# Binding the loops and helices of mouse Testis-expressed protein 30

The surface of mouse Testis-expressed protein 30 covered by this 73-residue minibinder consisted mostly of loops, with contributions from helices and a strand. It mixed hydrophobic side chains with serines, histidines and charged groups, most of them basic. All structures and shifts in binding described here came from computation, not from measurement.

Target sequence: MSHTEVKLKIPFGNKLLDAVCLVPNKNIAYGIILTHGASGDMNLPHLMSLASHLASHGFFCLRFTCKGLNIVHRIKAYKAVLNYLKTSGEYKLAGVFLGGRSMGSRAAASVMCHTEPDDADDFVRGLICISYPLHHPKQQHKLRDEDLFRIKDPVLFVSGSADEMCEKNLLEKVAQKMQAPSKIHWIEKANHSMAVKGRSTNDVFKEINTQILFWIQEITEMDKK

Starting binder sequence: SFASKFSDDDLMELFAFFIEAFFPNLDDDDDELNMRLFKEFKKMNDAERMALLAEANEARKRNRAAAEADDSD

Co-folded model of the target and the binder:
């Protein structure tokens, strides 16, 4: 086994958030926090696949569940998870990446915007958005982009080129205007669920996971210099 | 139809846009209420969903304008 699975409950007000950590069996320097979209939970097949892939390459991975359809609630839960890792001390992480799928990526983006400016160690190192829901399919002029313009740390978008909640040219324009260094990897012909006619689910997951790992490694290798 | 090409998971993402439009400041979720409302949302056709979203956006504009007027006192 290249890692150990640890189940935990994270305090959030008078509730407990379910979480699972994949803890590499070797030295750990960086972690990733991942959460699901509007439906489902932390055991979404792609989130499990991604977490296992990253952990097998030496990254601490936390997945968590937050039931809820209100973005403010999801942001508060995500903040509680980040603060838990930041103050825990158990894993001695030098930094973490925030990420999620769909609504979960919006919550992660908002948490990036509210990182305290007096944090001397820059604990949050970047943002990973899988199927970022930029707009309603029939309201492409109403973009959920305000938080993106406030982010200063690197951002990776992995989005389907046929995603009706994220038009390709609109996300490219948003990314061009962001002050943060940003990269978009388009999954050709993928919809919002990352389904591609003629490609297996596992084939698409492998492409996404490879791009995320490569991007994380570029960011963390720069720290070694 | 528009709805027939979206999975239940994707319809839940669209419903979350609707929740945000109607309840932008709500910071807690009632899962039982959410699921009852989502059940009704799934029954709507595309025109009904868009009309409801437009009404939510207009209500938010009216509420924001009223709040700004009160602060000016």
């Amino acid at each position: 086994m290249s890692h150990t699975e640890v189940k935990l409950k994270i305090p959030f007000g008078n509730k407990l958030l379910d979480a699972v950590c994949l803890v590499p069996n070797k030295n750990i320097a960086y972690g990733i926090i991942l959460t699901h979209g509007a439906s489902g939970d932390m055991n979404l097949p792609h989130l499990m696949s991604l977490a296992s892939h990253l952990a097998s390459h030496g990254f601490f991975c936390l997945r968590f569940t937050c039931k809820g359809l209100n973005i403010v609630h999801r942001i508060k839960a995500y903040k509680a998870v980040l603060n838990y890792l930041k103050t825990s001390g158990e894993y001695k992480l030098a930094g973490v990446f925030l990420g999620g799928r769909s609504m979960g990526s919006r919550a992660a983006a908002s948490v990036m915007c509210h990182t305290e400016p007096d944090d001397a160690d820059d604990f949050v190192r970047g943002l990973i958005c899988i199927s970022y829901p930029l707009h309603h399919p029939k309201q492409q002029h109403k973009l959920r982009d305000e938080d993106l313009f406030r982010i200063k740390d690197p951002v990776l978008f992995v989005s389907g080129s046929a995603d009706e909640m994220c038009e390709k040219n609109l996300l490219e324009k948003v990314a061009q205007k962001m002050q943060a260094p940003s990269k978009i990897h388009w999954i050709e012909k993928a919809n919002h669920s990352m389904a591609v006619k003629g490609r297996s689910t596992n084939d698409v997951f492998k492409e996404i996971n490879t791009q995320i790992l490569f991007w994380i490694q570029e960011i963390t290798e720069m720290d070694k210099k | 139809s528009f709805a027939s090409k979206f999975s239940d998971d994707d319809l839940m993402e669209l419903f979350a846009f609707f929740i945000e439009a109607f309840f932008p400041n709500l910071d807690d979720d009632d899962d039982e209420l959410n699921m009852r409302l989502f059940k009704e949302f799934k029954k709507m056709n595309d025109a009904e969903r868009m009309a409801l979203l437009a009404e939510a956006n207009e209500a938010r504009k009216r509420n924001r304008a009223a709040a700004e007027a009160d602060d000016s006192d």

The binder's first helix lay across target Ala38, Arg101, Ser102 and Met165. The loop after it ran beside target Leu69 and Asn70, while the binder's N-terminal loop and third helix flanked the target loop carrying His136 and Pro137. Each mutant carried substitutions in the binder and was compared with the reference, meaning the best design up to that point, initially the starting sequence.

## The first helix and its flanking loops

The first mutant combined K5D and L26F. Binder Lys5 had formed a salt bridge with target Glu164, and Leu26 had only grazed target Asn70 and Val72. Predicted binding was about the same. Asp5 lost the salt bridge, while the backbone of Phe26 hydrogen-bonded to Asn70. Either both changes mattered little or they offset each other.

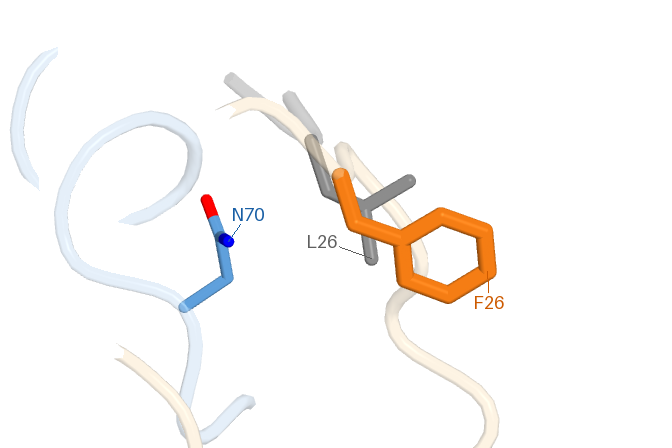
L26F beside target Asn70, with the old side chain in gray, the new one in orange and the target in blue. These views use one predicted model apiece and draw its polar contacts as dashes; the description keeps to bonds found in a majority of the models.

F6Y and D27N altered the same two loops. Binder Phe6 had rested against target Pro137 and Glu164, and Asp27 had paired with target Lys76. This mutant was neither a better nor a poorer predicted binder. Tyr6 hydrogen-bonded to Glu164, while the uncharged Asn27 lost the salt bridge but kept a backbone hydrogen bond to target His73. The Lys76 pairing therefore seemed dispensable in this combination.

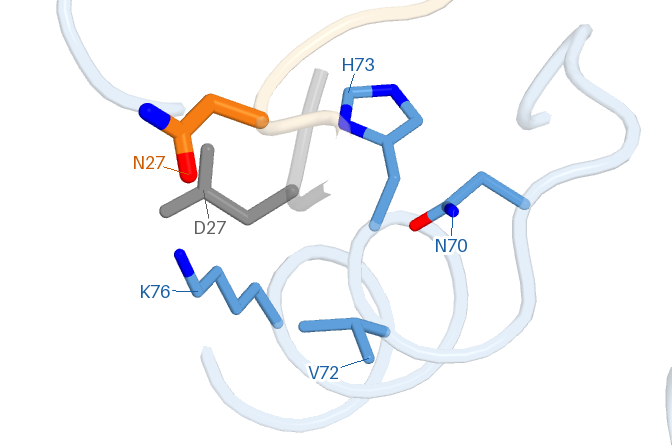
D27N with target Asn70, Val72, His73 and Lys76.

F17S removed a first-helix ring that had lain against target His135, His136 and Arg144. The result was a slightly poorer predicted binder. Ser17 touched and hydrogen-bonded to His136 but no longer reached the other partners. A small polar group probably could not quite replace the broad face that an aromatic ring offers to histidine and arginine.

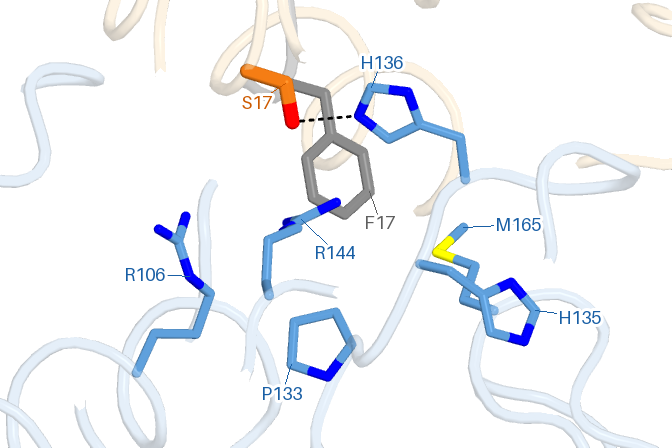
F17S among target Arg106, Pro133, His135, His136, Arg144 and Met165.

D29G came with D31E. Binder Asp29 had hydrogen-bonded to the backbone of target Leu69 and Asn70, whereas Asp31, in the second helix, had brushed target Lys67. The mutant came out level with the reference. Gly29 gave up those hydrogen bonds, and the longer Glu31 settled against Lys67. Hydrogen bonds often bring little net benefit when water can replace them, which may have applied here.

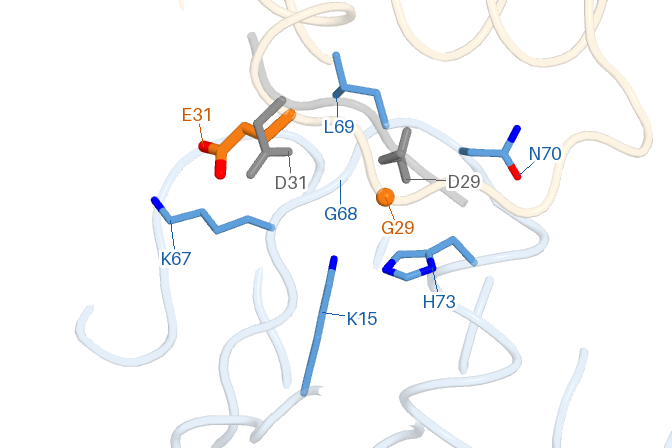
D29G and D31E near target Lys67, Gly68, Leu69, Asn70 and His73.

## The third helix and the target's basic loop

N57D placed a negative charge in the third helix, where binder Asn57 had made only glancing contact with target Gln139 and Lys142. The prediction hardly moved. Asp57 gained a hydrogen bond to Gln139 and a salt bridge with Lys142. The cost of stripping water from these groups may have cancelled their attraction.

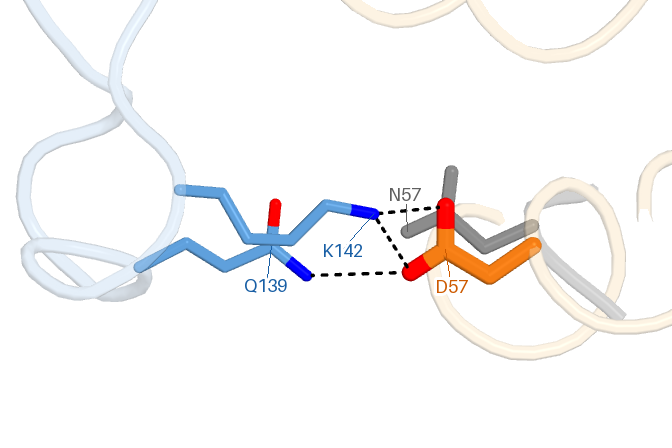
N57D facing target Gln139 and Lys142.

## The central site and its surroundings

F6K, M12A and D31R were made together. Binder Phe6 had contacted target Pro137 and Glu164, Met12 in the first helix had nestled against target Ala38, Ser39 and Leu69, and Asp31 had skimmed target Lys67. This was a far poorer predicted binder. It could not be placed reliably on the target, so its contacts were unknown. Lost hydrophobic packing and added positive charge near a basic surface were both plausible causes, but no single substitution could be blamed.

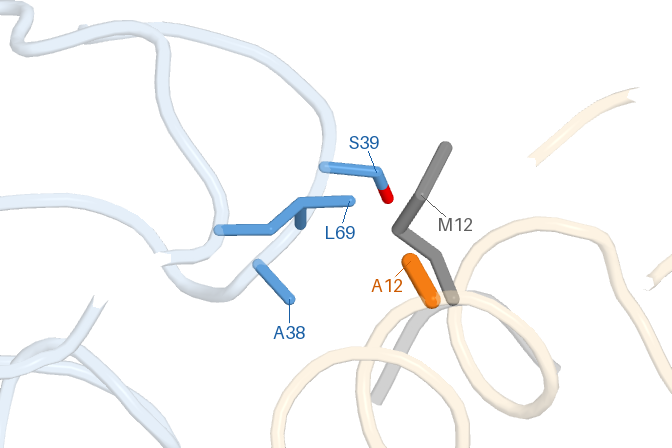
M12A with target Ala38, Ser39 and Leu69.

E13F replaced a first-helix glutamate. Binder Glu13 had formed a salt bridge with target Arg101 and hydrogen bonds to target Ser102 and the backbone of Ala38 and Met103. This substitution alone produced a far poorer predicted binder, again without a trustworthy bound arrangement. The site appeared to suit a carboxylate, which can accept hydrogen bonds while balancing a positive charge. A bulky phenyl ring can reproduce neither role.

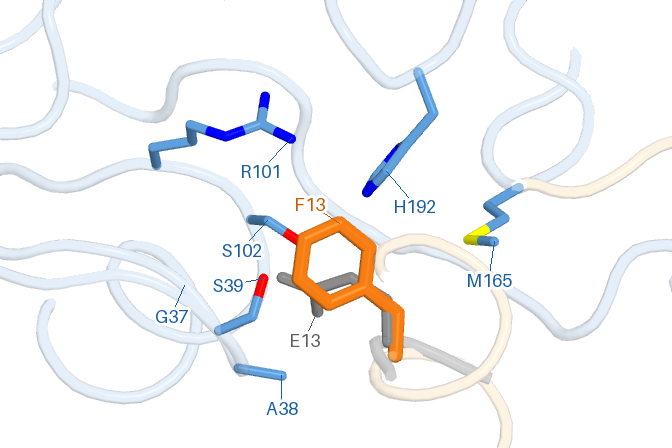
E13F among target Gly37, Ala38, Arg101, Ser102, Met165 and His192.

Another mutant carried K5Y, D10H and N57Y. Binder Lys5 had paired with target Glu164, and Asn57 had lightly touched target Gln139 and Lys142. Asp10, in the first helix, had lain against target Met165 and His192 and hydrogen-bonded to Ser193. Predicted binding was poorer. Neither tyrosine found a steady partner, and His10 kept the Ser193 bond but lost the other neighbors. Removing an acid near target Arg101 may have hurt, although the three effects could not be separated.

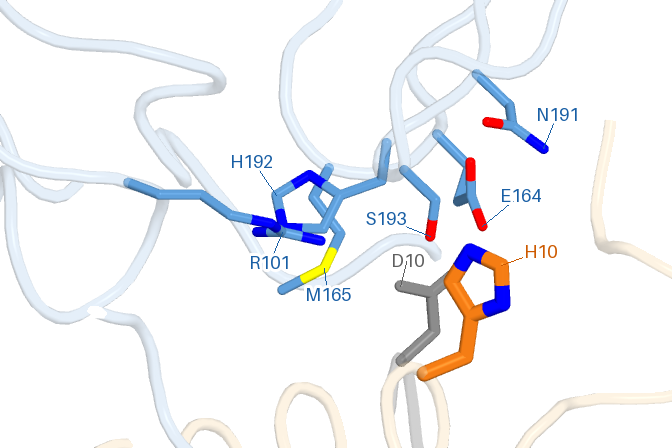
D10H near target Arg101, Glu164, Met165, His192 and Ser193.

A16N and D46W enlarged residues in the first and third helices. Binder Ala16 had sat against target Met103, and Asp46 had just reached target Lys138. The pair made a poorer predicted binder. Yet Asn16 added hydrogen bonds to target Arg106, Arg144 and the Leu69 backbone, and Trp46 leaned on Lys138. Burying a polar amide may have been costly, or the loss of contacts by binder Phe2 and Lys5 may have outweighed the gains.

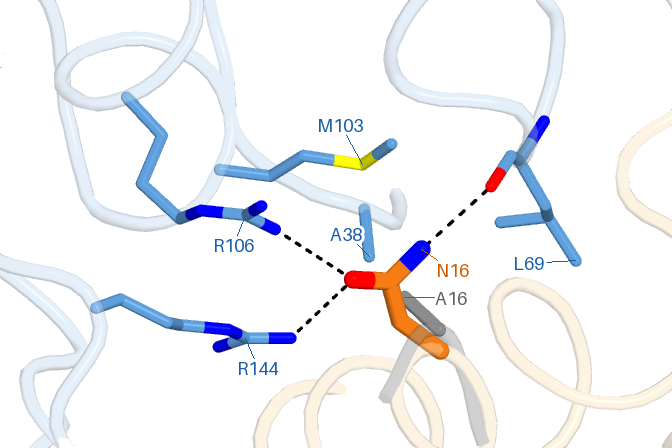
A16N among target Ala38, Leu69, Met103, Arg106 and Arg144.

## The two flanks of the interface

D29G and N57D were then combined. In the reference, binder Asp29 had bonded to the backbone of target Leu69 and Asn70, and Asn57 had grazed target Gln139 and Lys142. The mutant was a comparable predicted binder. Gly29 again lost the hydrogen bonds and Asp57 again paired with Lys142, supporting the inference that neither interaction weighed heavily.

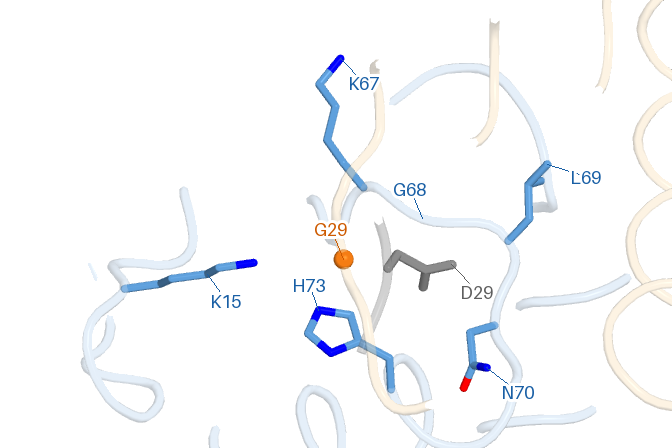
D29G beside target Lys67, Gly68, Leu69, Asn70 and His73.

D31S removed the charge from binder Asp31, which had made marginal contact with target Lys67. Predicted binding was essentially unchanged. Ser31 stayed just as loosely associated with the lysine, suggesting that an acid at this edge contributed little.

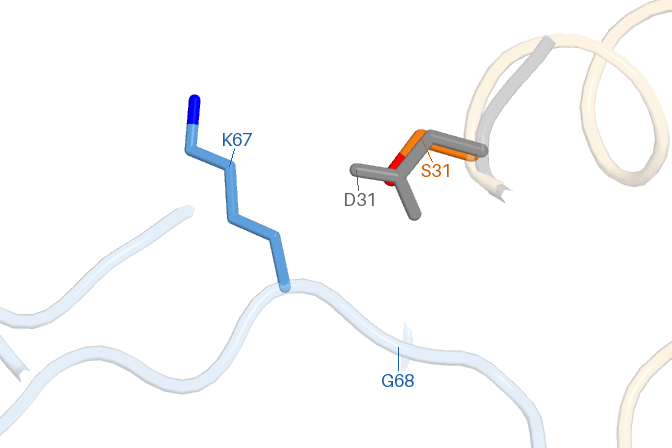
D31S next to target Lys67 and Gly68.

D46Y put a ring in the third helix, where binder Asp46 had brushed target Lys138. It too left the prediction about where it was. Tyr46 only skirted target His136, Pro137 and Lys138, and so probably buried little surface. Tolerance of this ring hinted that A16N had been the costlier partner of D46W, though tyrosine is an imperfect stand-in for tryptophan.

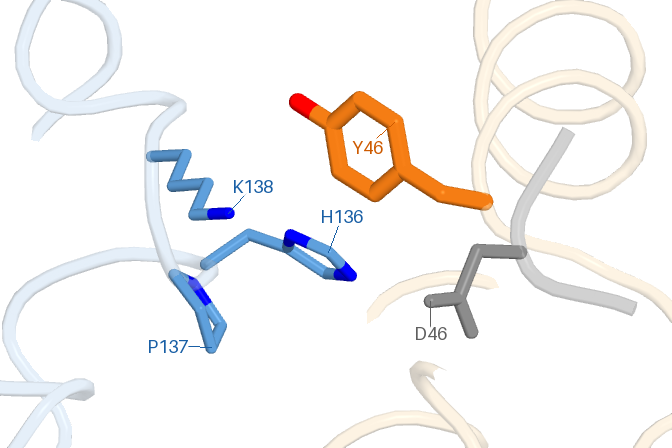
D46Y beside target His136, Pro137 and Lys138.

L26A and R60E changed opposite flanks. Binder Leu26 had lightly touched target Asn70 and Val72, and Arg60, in the third helix, had lacked a steady partner. This mutant was a better predicted binder and became the reference, with both substitutions carried forward. The Ala26 backbone hydrogen-bonded to Asn70, Glu60 formed a salt bridge with target Lys142, and binder Asp10 gained one with target Arg101. Reversing a positive charge beside a basic patch was an attractive explanation, since L26F had made the same backbone bond without evident benefit. Neither substitution was tested alone, however.

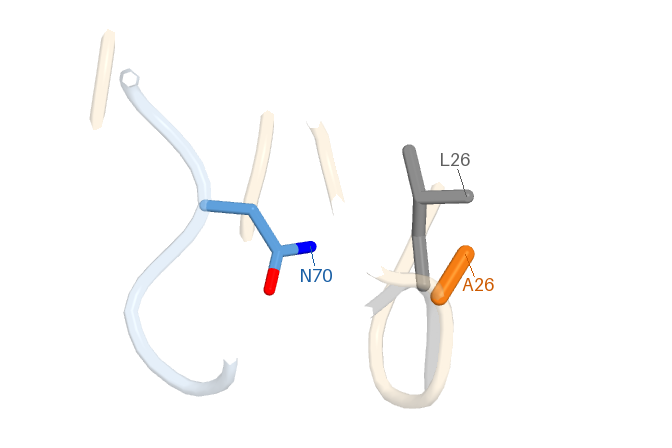
L26A next to target Asn70.

## The central site and the second helix

F2Q, E13L and L53E were introduced into this new reference. Binder Phe2, in the N-terminal loop, had touched target Lys138, Glu13 had held its polar network around target Arg101 and Ser102, and Leu53, in the third helix, had rested on target His136 and Gln139. The mutant was probably a poorer predicted binder. Gln2 had no lasting contact, Glu53 hydrogen-bonded to His136 and Gln139, and Leu13 lay against target Pro133 and His192 with none of the glutamate's polar bonds. Losing that network was the likeliest cost, in line with E13F, though the other substitutions may have contributed.

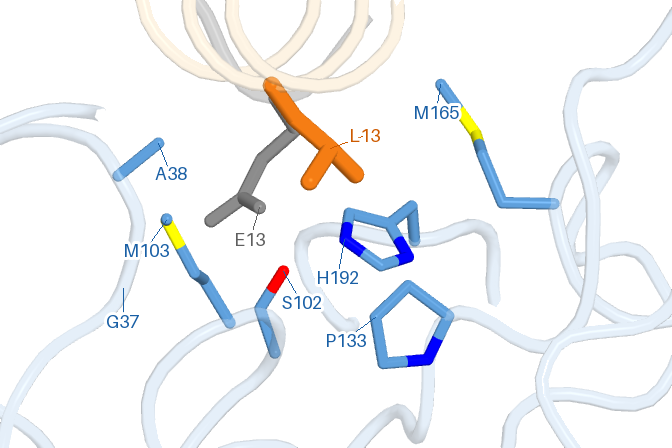
E13L among target Ala38, Ser102, Met103, Pro133, Met165 and His192.

D31E, now on its own, lengthened binder Asp31, which had skimmed target Lys67 and Gly68. The outcome was an equivalent predicted binder, and the substitution was not kept. Glu31 made no persistent contact, again suggesting a peripheral position.

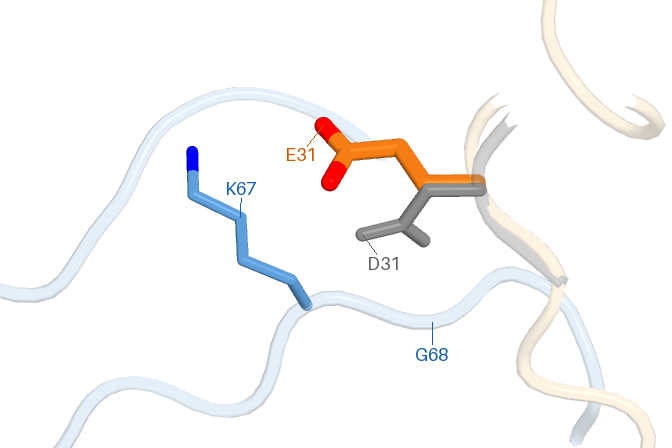
D31E near target Lys67 and Gly68.

## Around target His136 and Pro137

L14I, D31E and M44L came together. Binder Leu14, in the first helix, had pressed against target Pro137 and Met165, Asp31 had grazed target Lys67 and Gly68, and the loop residue Met44 had no regular target partner. A better predicted binder resulted, and all three substitutions passed into the reference. Ile14 kept the same partners, Glu31 lay against Lys67, and Leu44 still had none. These contacts did not readily explain the gain. Because D31E alone had changed little, a subtler fit involving Ile14 or Leu44 seemed plausible.

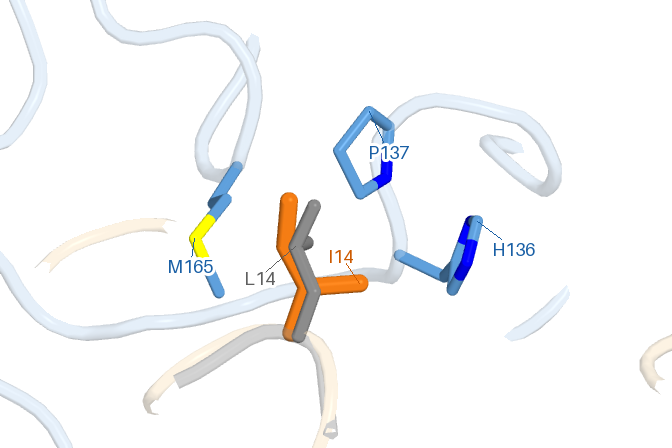
L14I with target His136, Pro137 and Met165.

R49Y replaced binder Arg49, a third-helix residue with no stable hold on the target. The mutant was a slightly better predicted binder, and the substitution was kept. Tyr49 hydrogen-bonded to target His136 and the backbone of Pro137, while binder Asp46 gained a salt bridge with target Lys138. The rigid ring probably held its hydroxyl within reach of the loop, and removing a positive charge near Lys138 may also have helped.

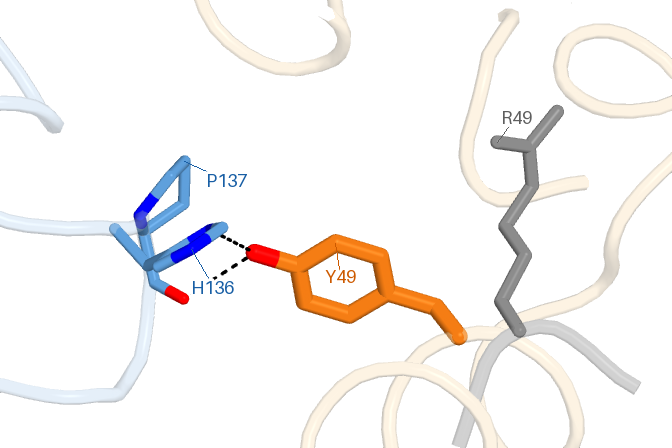
R49Y beside target His136 and Pro137.

## The interface as a whole

The best design carried L14I, L26A, D31E, M44L, R49Y and R60E. It was a far better predicted binder than the starting design, and its interface was modelled with confidence.

Final binder sequence: SFASKFSDDDLMEIFAFFIEAFFPNADDDDEELNMRLFKEFKKLNDAEYMALLAEANEAEKRNRAAAEADDSD

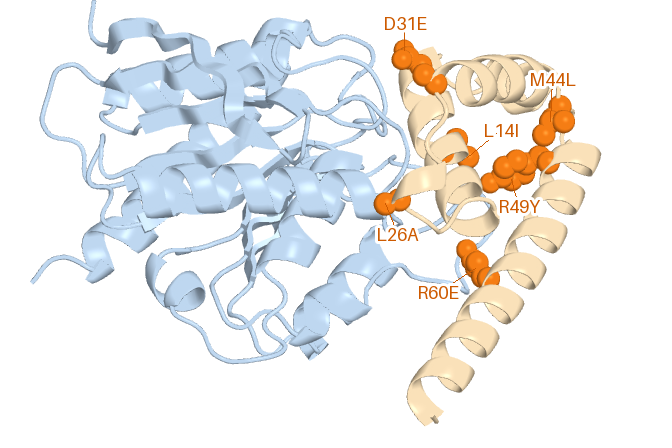
The whole final complex, with the target in pale blue, the binder in pale orange and side chains that differ from the start as orange spheres.

Above all, the predictions favored glutamate at binder position 13, where it met target Arg101, Ser102 and the nearby backbone. An aromatic ring at position 17 offered a smaller advantage over serine. The favored first helix also had an acid at 10, hydrophobic side chains at 12 and 14, and a small one at 16, although that evidence came from combined substitutions.

On the third helix, the predictions favored tyrosine at 49, facing target His136 and Pro137. Together with alanine at 26, they also favored glutamate at 60, which in the final design paired with target Lys142 and Arg144. Binder positions 27, 29, 31, 46 and 57 each accepted some change with little effect. The choices to avoid were a hydrophobic residue at 13 and, less certainly, reduced packing at 6 and 12, a larger polar residue at 16, and positive charge facing the target's basic loops.